Side-chain requirements for an antibody against an Arm DNA-binding domain

A surface that mixes hydrophobic side chains, exposed strand backbone and charged groups poses a chemical problem: a binder must cover the nonpolar area without leaving polar groups buried and unpaired. A bacterial Arm DNA-binding domain-containing protein presents such a site where a helix lies against its strands, and the binder examined here is an antibody Fv. No affinity measurements support what follows; structures and outcomes alike are predictions.

The target sequence is: MPLADLAIRRAKPADKPQKLSDAGGLYLYVTVAGAKSWRWKYRFGGKEKVLALGLYPDVSLASARDARDDARRLLAQRGGPRASTRRPQRRPP

The starting Fv is: VH: QVQLVQSGAEVKKPGASVKVSCKAFGYTSKLDNIHWVRQAPGQGLEWVGWIIPWSGYTNYAQKFQGRVTMTRDTSISTAYMELSRLRSDDTAVYYCAREDFFEQKLDIWGQGTMVTVSS VL: DIQMTQSPSSVSASVGDRVTIACRASESIDADLNWYQQRPGKAPQLLIYAASNLQSGVPSRFSGSGSGTDFTLTINSLQPEDFATYYCQQYYDDSYTFGGGTKLEIK

Here is the predicted structure of the unmutated complex.
Amino acid sequence: MPLADLAIRRAKPADKPQKLSDAGGLYLYVTVAGAKSWRWKYRFGGKEKVLALGLYPDVSLASARDARDDARRLLAQRGGPRASTRRPQRRPP
Amino acid sequence: QVQLVQSGAEVKKPGASVKVSCKAFGYTSKLDNIHWVRQAPGQGLEWVGWIIPWSGYTNYAQKFQGRVTMTRDTSISTAYMELSRLRSDDTAVYYCAREDFFEQKLDIWGQGTMVTVSS
Amino acid sequence: DIQMTQSPSSVSASVGDRVTIACRASESIDADLNWYQQRPGKAPQLLIYAASNLQSGVPSRFSGSGSGTDFTLTINSLQPEDFATYYCQQYYDDSYTFGGGTKLEIK
């Protein structure tokens, strides 16, 4: 399910880091200390990569989605290995 | 195609600060990072840090933590590096470089800015 | 805290020679390594990225190999414009640590 802004605002730190998935490889990483970092997971050159995009709330949900869409567009233009950010992936911490 | 143009040479006294600019011309992705790398006379390359101009998010080498500040003005496609409490061993050419978003490579470099710190 | 060690610090060679430059990381960096060329008085230029990929516009006489801790840059059939200083650089830990450089001089 895509993230809603209310869910982001209400997210609280827990004993372990949390991943709140949106779509297309975008997720919010909530640290134990409570920092909320936008991250984008993608595949390039056969390797899974993750980019940090910035901290919520300086980077809004709308801005993070725009950055994801721009990144996906640029990845498709490179003609390399198929992008794998169309579905969020769950992974162990 | 993409070009990085840096501000001119600076001469400073110990204890002062210096602010170097790096203006991008041509197309860049808003997700590309700008790195700062310095080179003292006759020495190798030393990484100072990076900034994501779009978000303002920064990462500094531990050696410079507390003395360096990286900022940007996206309206004029310009990144800045400010180094405070200058010492004579901060004398170096300071380069900015664009990191290719996907491959994490520094593929476009500015011409360098000579900063001389002398008493 | 990843340290990058280059060897040799300098090498003398002739036009047409094959030269190999080594770079060693203090811990595994997978293939997260780039190579740069710097000619006297010029900014560095990217040659190789991700250990083995040739940057666009770089002559095919340049090649890179390695993974983990040991990496090499090879220049086949040296040309006059290849006499420069070469740097490796890791990015495994988001710190972009450079090696100390290898100066390639004409014999």

Numbering runs sequentially along each chain. Antibody residues are marked heavy or light, and all others belong to the target. Initially, the heavy chain's third loop lies between the strand residues Trp40, Tyr42 and Phe44 and the helix residues Ala71 to Arg78, its second loop sits around Leu53, and its first meets Asp70 and Ala71. Each variant is built from and compared with the incumbent, the best design so far.

The first variant changes heavy serine 55 to arginine and heavy phenylalanine 101 to proline. The serine hydrogen-bonds to the Leu53 backbone, and the phenylalanine rests against Trp40, Leu51 and Ala71. Together the substitutions are expected to hurt severely. No reliable model of the complex results, so a lost hydrogen bond and a constrained loop are only candidate causes.

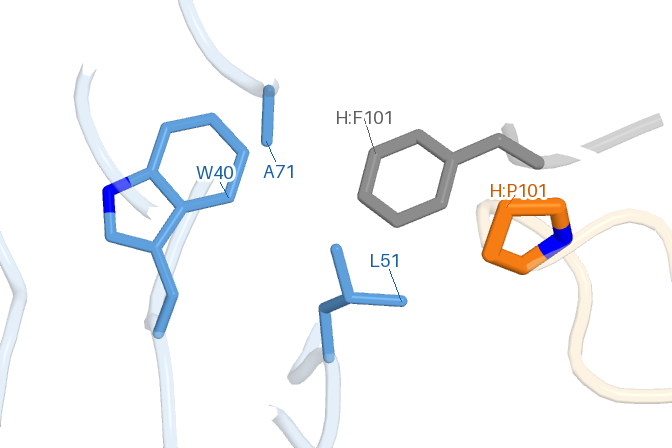
Heavy phenylalanine 101 to proline, with the old side chain gray, the new one orange, and target Trp40, Leu51 and Ala71 blue. These views use one predicted model apiece and draw its polar contacts as dashes; the description keeps to bonds found in a majority of the models.

Heavy tyrosine 57 to alanine is paired with light aspartate 30 to asparagine, at residues that only graze Ala52 and Lys47, respectively. The pair is expected to hurt greatly. The antibody cannot be placed with confidence, and such marginal contacts do not explain so large an effect.

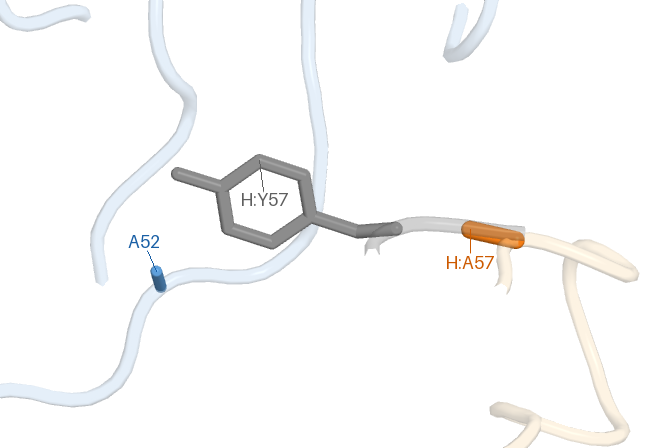
Heavy tyrosine 57 to alanine, beside target Ala52.

Heavy serine 55 to methionine alters only the residue bonded to the Leu53 backbone. It is expected to hurt. The new geometry is uncertain, but methionine has no hydroxyl and presumably cannot satisfy that backbone.

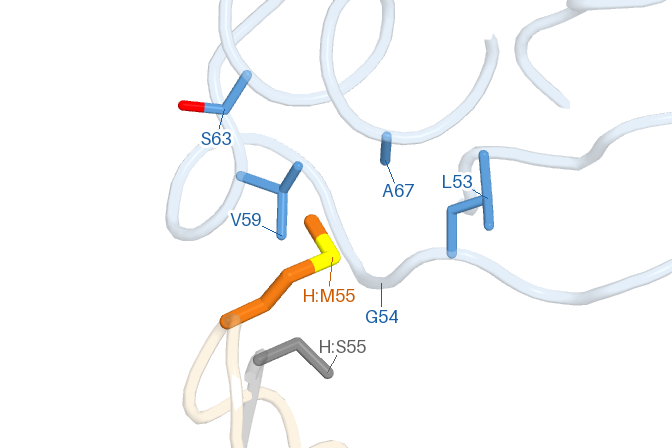
Heavy serine 55 to methionine, near target Leu53, Gly54 and Val59.

Heavy serine 55 to arginine returns alongside light aspartate 32 to asparagine, replacing the hydrogen-bond partner of Leu53 and the salt-bridge partner of Lys47. This combination is expected to hurt, and yields no dependable pose. The penalty is milder than in the first variant, hinting that proline adds a cost there.

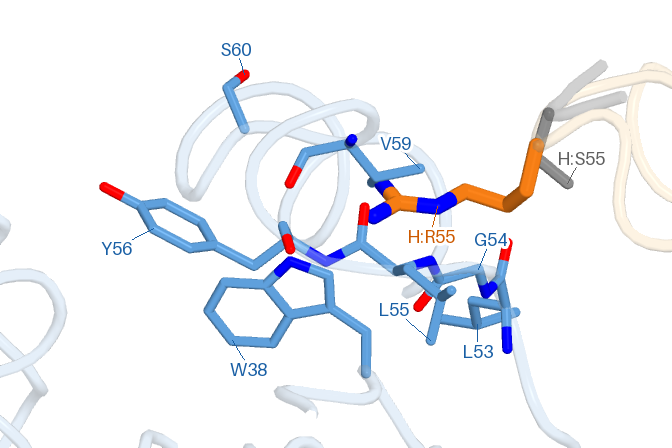
Heavy serine 55 to arginine, overlaid on the incumbent's pose near target Leu53, Gly54 and Leu55.

Heavy tyrosine 27 to methionine replaces a first-loop ring that brushes Leu74. Little change is expected. The methionine makes no lasting contact, which suggests a peripheral position.

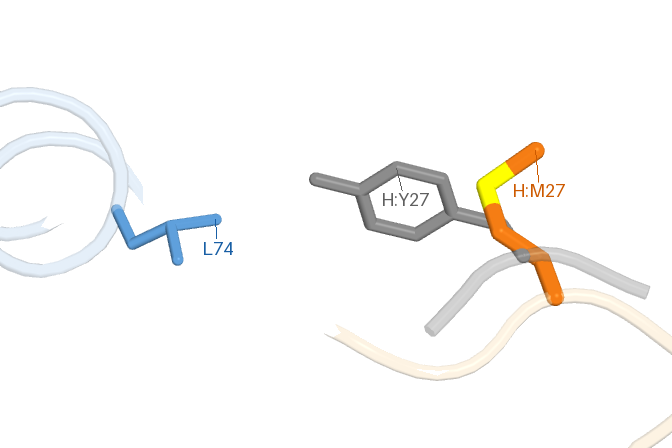
Heavy tyrosine 27 to methionine, beside target Leu74.

Heavy phenylalanine 101 to glycine removes the ring lying against Trp40, Leu51 and Ala71. The expected effect is roughly neutral. Glycine just reaches Tyr42 and Leu51, while heavy Leu31 gains contact with Leu51 and may partly compensate. A well-packed side chain is therefore not always a necessary one.

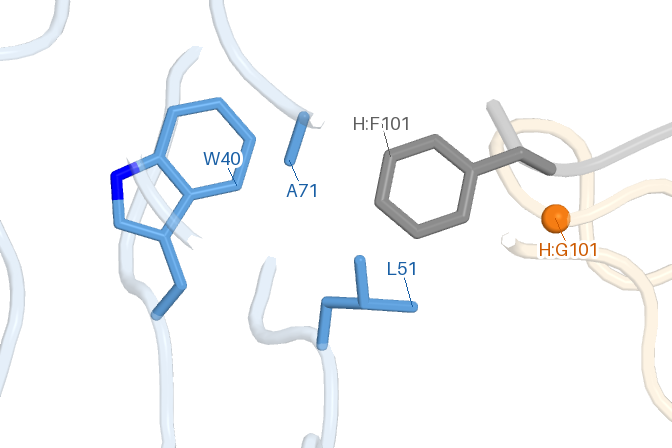
Heavy phenylalanine 101 to glycine, with target Trp40, Leu51 and Ala71.

Another variant combines heavy tryptophan 54 to serine with heavy glutamate 103 to isoleucine. The tryptophan covers Leu53, Val59, Ser63 and Ala67; the glutamate leans on Phe44 and pairs with Arg78. The changes are expected to hurt badly, and no trustworthy complex emerges. Lost nonpolar coverage, the lost charge, or both could be responsible.

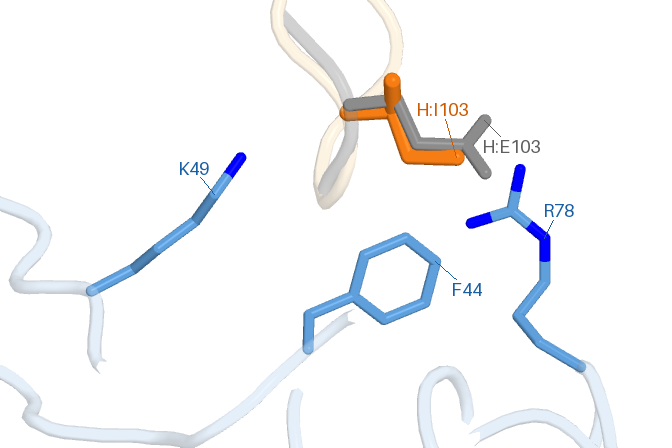
Heavy glutamate 103 to isoleucine, overlaid on the incumbent's pose with target Phe44, Lys49 and Arg78.

Heavy glutamate 103 to glutamine changes that same neighbour of Phe44 and Arg78 on its own. This is expected to hurt, and leaves the pose unresolved. Because glutamine keeps nearly the same shape without the charge, the salt bridge is the likely loss.

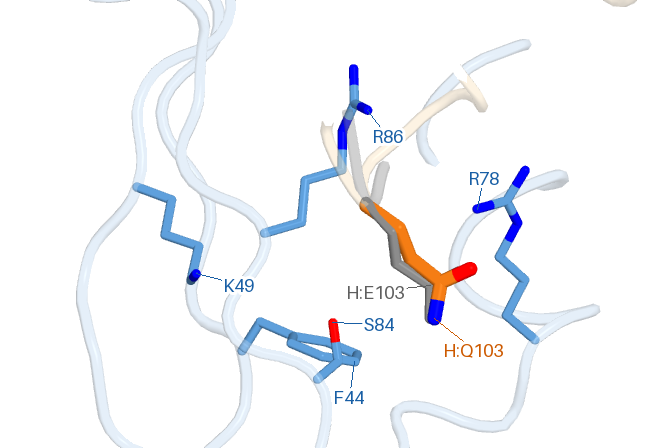
Heavy glutamate 103 to glutamine, near target Phe44, Lys49 and Arg78.

Heavy isoleucine 52 to methionine accompanies heavy phenylalanine 102 to tyrosine. The isoleucine skims Ala52, whereas the phenylalanine sits among Trp40, Tyr42, Phe44, Ala71, Leu74, Leu75 and Arg78. No appreciable difference is expected, so neither is kept. Methionine reaches Leu51 and Leu53. Tyrosine hydrogen-bonds to the Leu74 backbone and, through its own backbone, to Lys49, but gives up Trp40, Tyr42 and Ala71. Gains and losses may cancel.

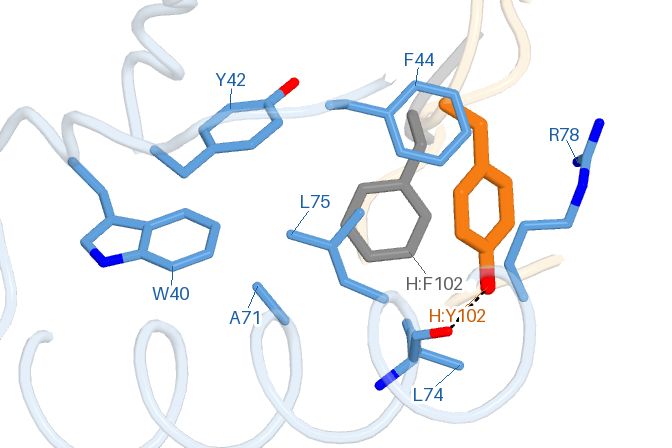
Heavy phenylalanine 102 to tyrosine, among target Trp40, Tyr42, Phe44, Leu74 and Arg78.

Heavy serine 55 to glycine deletes the side chain at the Leu53 backbone contact. It is expected to hurt severely, with no secure placement of the antibody. Since both smaller and larger residues fare poorly, crowding cannot be the whole explanation; the hydroxyl probably matters, and glycine may also loosen the loop.

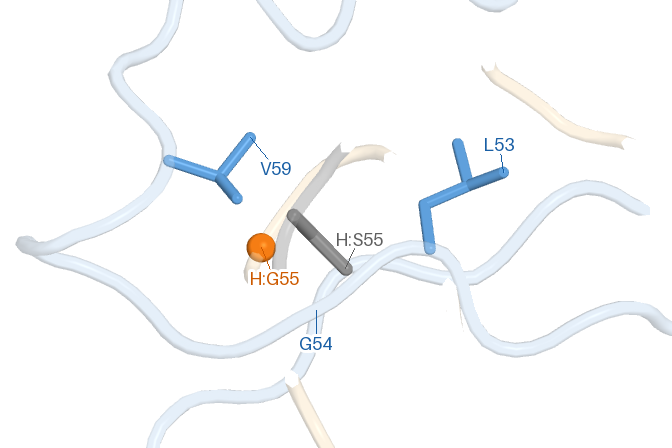
Heavy serine 55 to glycine, overlaid on the incumbent's pose with target Leu53, Gly54 and Val59.

Heavy tryptophan 54 to valine exchanges the ring system spanning Leu53, Val59, Ser63 and Ala67 for a short, branched group. This is expected to hurt greatly. Although no reliable pose is available, hydrophobicity alone appears insufficient without the breadth of the indole.

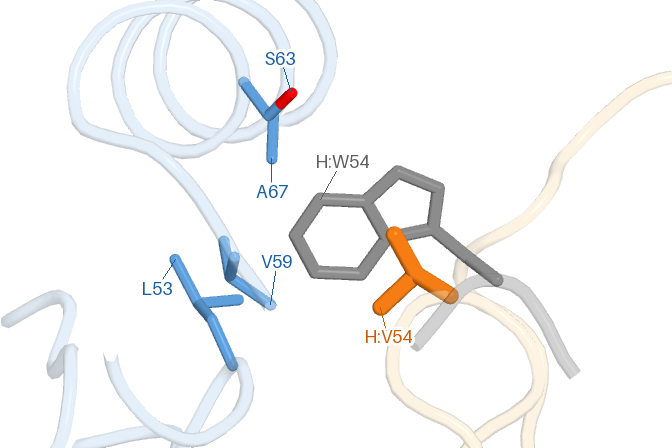
Heavy tryptophan 54 to valine, overlaid on the incumbent's pose with target Leu53, Val59, Ser63 and Ala67.

With the starting design still the incumbent, heavy leucine 31 to phenylalanine joins heavy glutamine 104 to arginine. The leucine contacts Ala71, and the glutamine lightly meets Lys49. The pair is expected to help, and this variant becomes the incumbent. The new ring spreads across Leu51, Leu53, Ala67, Asp70, Ala71 and Leu74, while the arginine hydrogen-bonds to the Val50 backbone. Elsewhere, the heavy Phe101 backbone bonds to Tyr42 and light Asp94 pairs with Arg39, although heavy Phe102 leaves Trp40 and Tyr42 and light Asp32 loses Lys47. Fuller packing between strand and helix is a plausible benefit, but neither substitution can be credited alone.

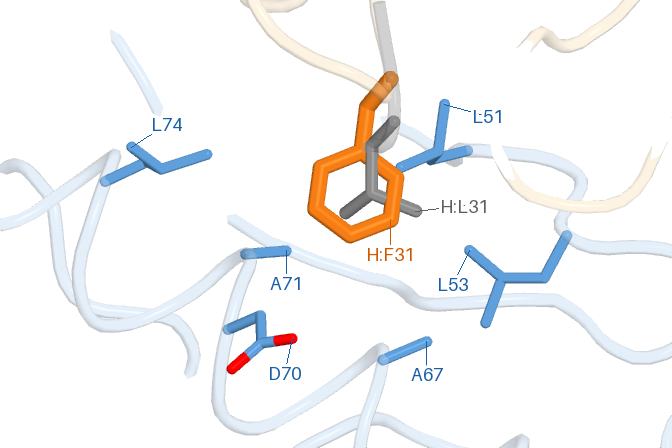
Heavy leucine 31 to phenylalanine, among target Leu51, Leu53, Ala67, Asp70, Ala71 and Leu74.

On this background, heavy isoleucine 52 to tryptophan is combined with light aspartate 94 to glycine. The isoleucine now rests on Leu53, and the aspartate forms the salt bridge with Arg39. The variant is expected to hurt badly and has no well-defined pose. The indole may be too bulky, or the missing charge may be to blame.

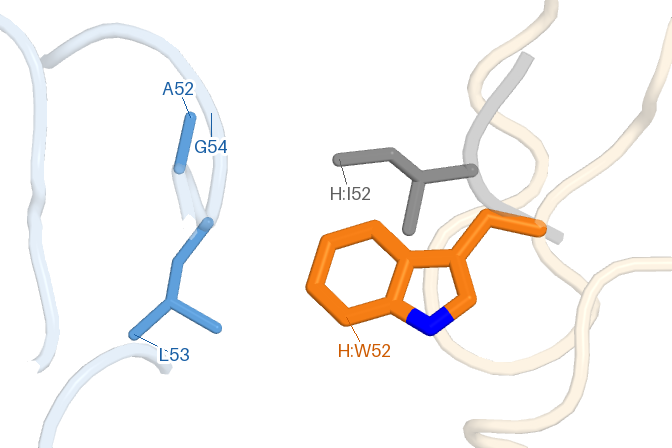
Heavy isoleucine 52 to tryptophan, beside target Ala52, Leu53 and Gly54.

Heavy isoleucine 52 to leucine moves the branch point of the side chain touching Leu53. It is expected to help and is carried forward. Leucine keeps that contact, while heavy Trp54 gains packing against Ser63 and heavy Tyr57 against Leu53. The altered shape probably lets the neighbouring rings settle more closely.

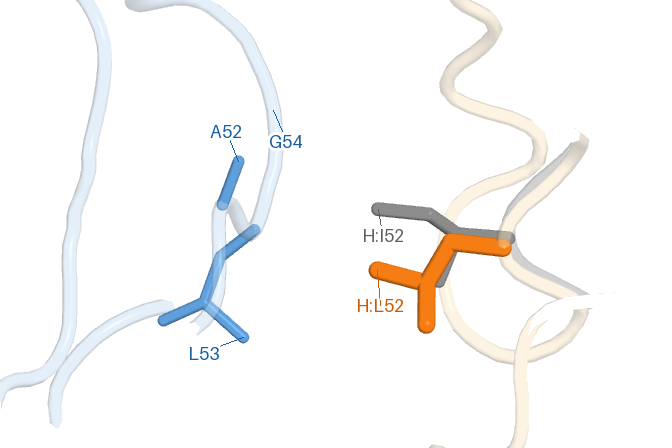
Heavy isoleucine 52 to leucine, beside target Ala52, Leu53 and Gly54.

Heavy phenylalanine 102 to isoleucine comes with light asparagine 53 to glutamine. The ring contacts Phe44, Leu74, Leu75 and Arg78; the asparagine has no persistent target partner. These substitutions are expected to help, and both enter the incumbent. Isoleucine retains Phe44, Leu75 and Arg78, and its backbone hydrogen-bonds to Tyr42. Heavy Phe101 trades packing on Trp40 and Tyr42 for Leu74, and heavy Glu103 regains its salt bridge with Arg78. The light-chain glutamine also lacks a steady contact, so a better-seated heavy loop is the likelier explanation, though no variant isolates it.

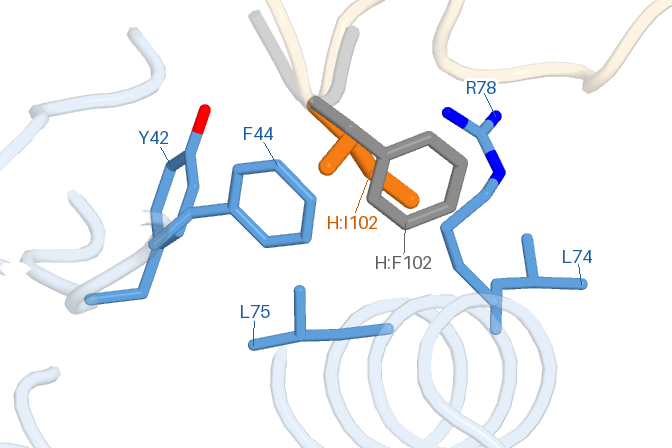
Heavy phenylalanine 102 to isoleucine, among target Tyr42, Phe44, Leu74, Leu75 and Arg78.

Heavy tyrosine 57 to arginine is tested with heavy phenylalanine 101 to proline. The tyrosine now lies along Leu53, Gly54 and Leu55; the phenylalanine touches Leu51, Ala71 and Leu74 and bonds to Tyr42 through its backbone. The pair is expected to hurt severely. Arginine keeps only Leu55 and proline only Leu74, and heavy Phe31, heavy Leu52 and heavy Trp54 each lose a contact, despite gains for heavy Ile102 and light Asp32. Since glycine is tolerated at heavy 101 in the starting design, proline's rigidity or missing amide hydrogen may matter more than the lost ring, but the arginine could also be responsible.

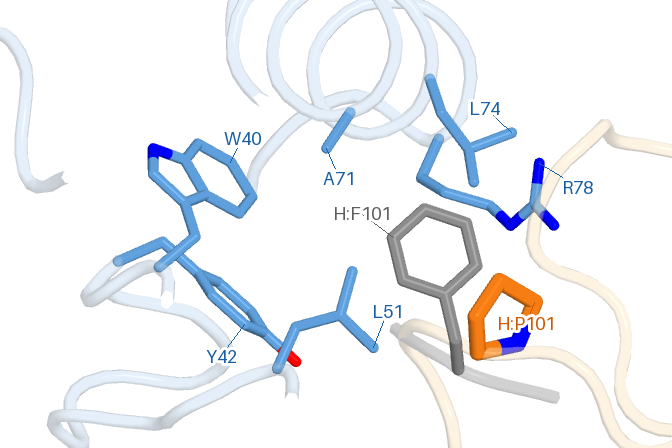
Heavy phenylalanine 101 to proline, near target Tyr42, Leu51, Ala71 and Leu74.

Heavy phenylalanine 31 to tyrosine is coupled with heavy aspartate 100 to glutamate. The ring bridges Leu51 and Leu53 to the helix, and the aspartate pairs with Arg78. This variant is expected to hurt. Glutamate preserves the salt bridge, and tyrosine hydrogen-bonds to Asp70 but leaves Leu53. Heavy Lys30 also loses packing against Asp70, as does heavy Trp54 against Ser63. The added bond may not repay the disturbed fit, whichever substitution causes it.

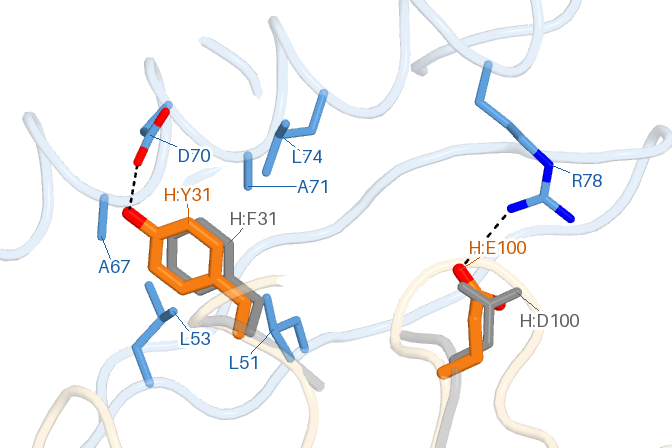
Heavy phenylalanine 31 to tyrosine and heavy aspartate 100 to glutamate, with target Leu53, Asp70 and Arg78.

The best design overall carries heavy Phe31, heavy Leu52, heavy Ile102, heavy Arg104 and light Gln53. Together they are expected to help greatly relative to the start, and the interface is modelled with confidence.

Its sequence is: VH: QVQLVQSGAEVKKPGASVKVSCKAFGYTSKFDNIHWVRQAPGQGLEWVGWILPWSGYTNYAQKFQGRVTMTRDTSISTAYMELSRLRSDDTAVYYCAREDFIERKLDIWGQGTMVTVSS VL: DIQMTQSPSSVSASVGDRVTIACRASESIDADLNWYQQRPGKAPQLLIYAASQLQSGVPSRFSGSGSGTDFTLTINSLQPEDFATYYCQQYYDDSYTFGGGTKLEIK

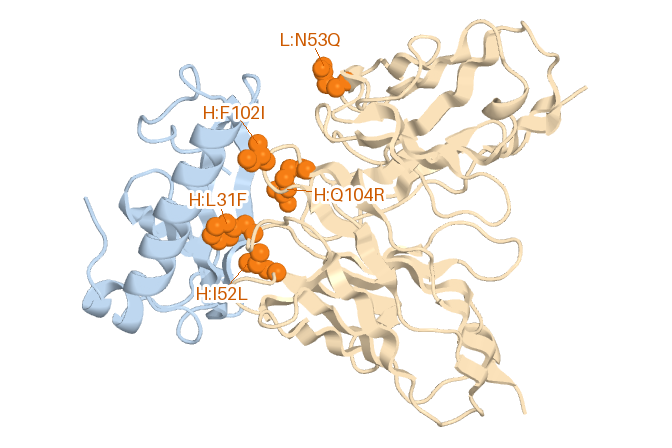
The final complex, with the target pale blue, the antibody pale orange and side chains that differ from the start as orange spheres.

The predictions favor an interface carried by the heavy chain, with closely fitted nonpolar residues: phenylalanine at heavy 31 between strand and helix, leucine at heavy 52, a broad tryptophan at heavy 54, tyrosine retained at heavy 57, and isoleucine at heavy 102 against Phe44 and Leu75. Around these, they favor a small hydroxyl at heavy 55 for the Leu53 backbone and a negative charge at heavy 103 for Arg78. Heavy Lys30, heavy Asp100, heavy Arg104 and light Asp94 supply further polar partners, although their separate contributions are untested. The predictions argue against shrinking heavy Trp54, replacing heavy Ser55 or neutralizing heavy Glu103 and, less certainly because the evidence comes from paired substitutions, against proline at heavy 101 or tryptophan at heavy 52.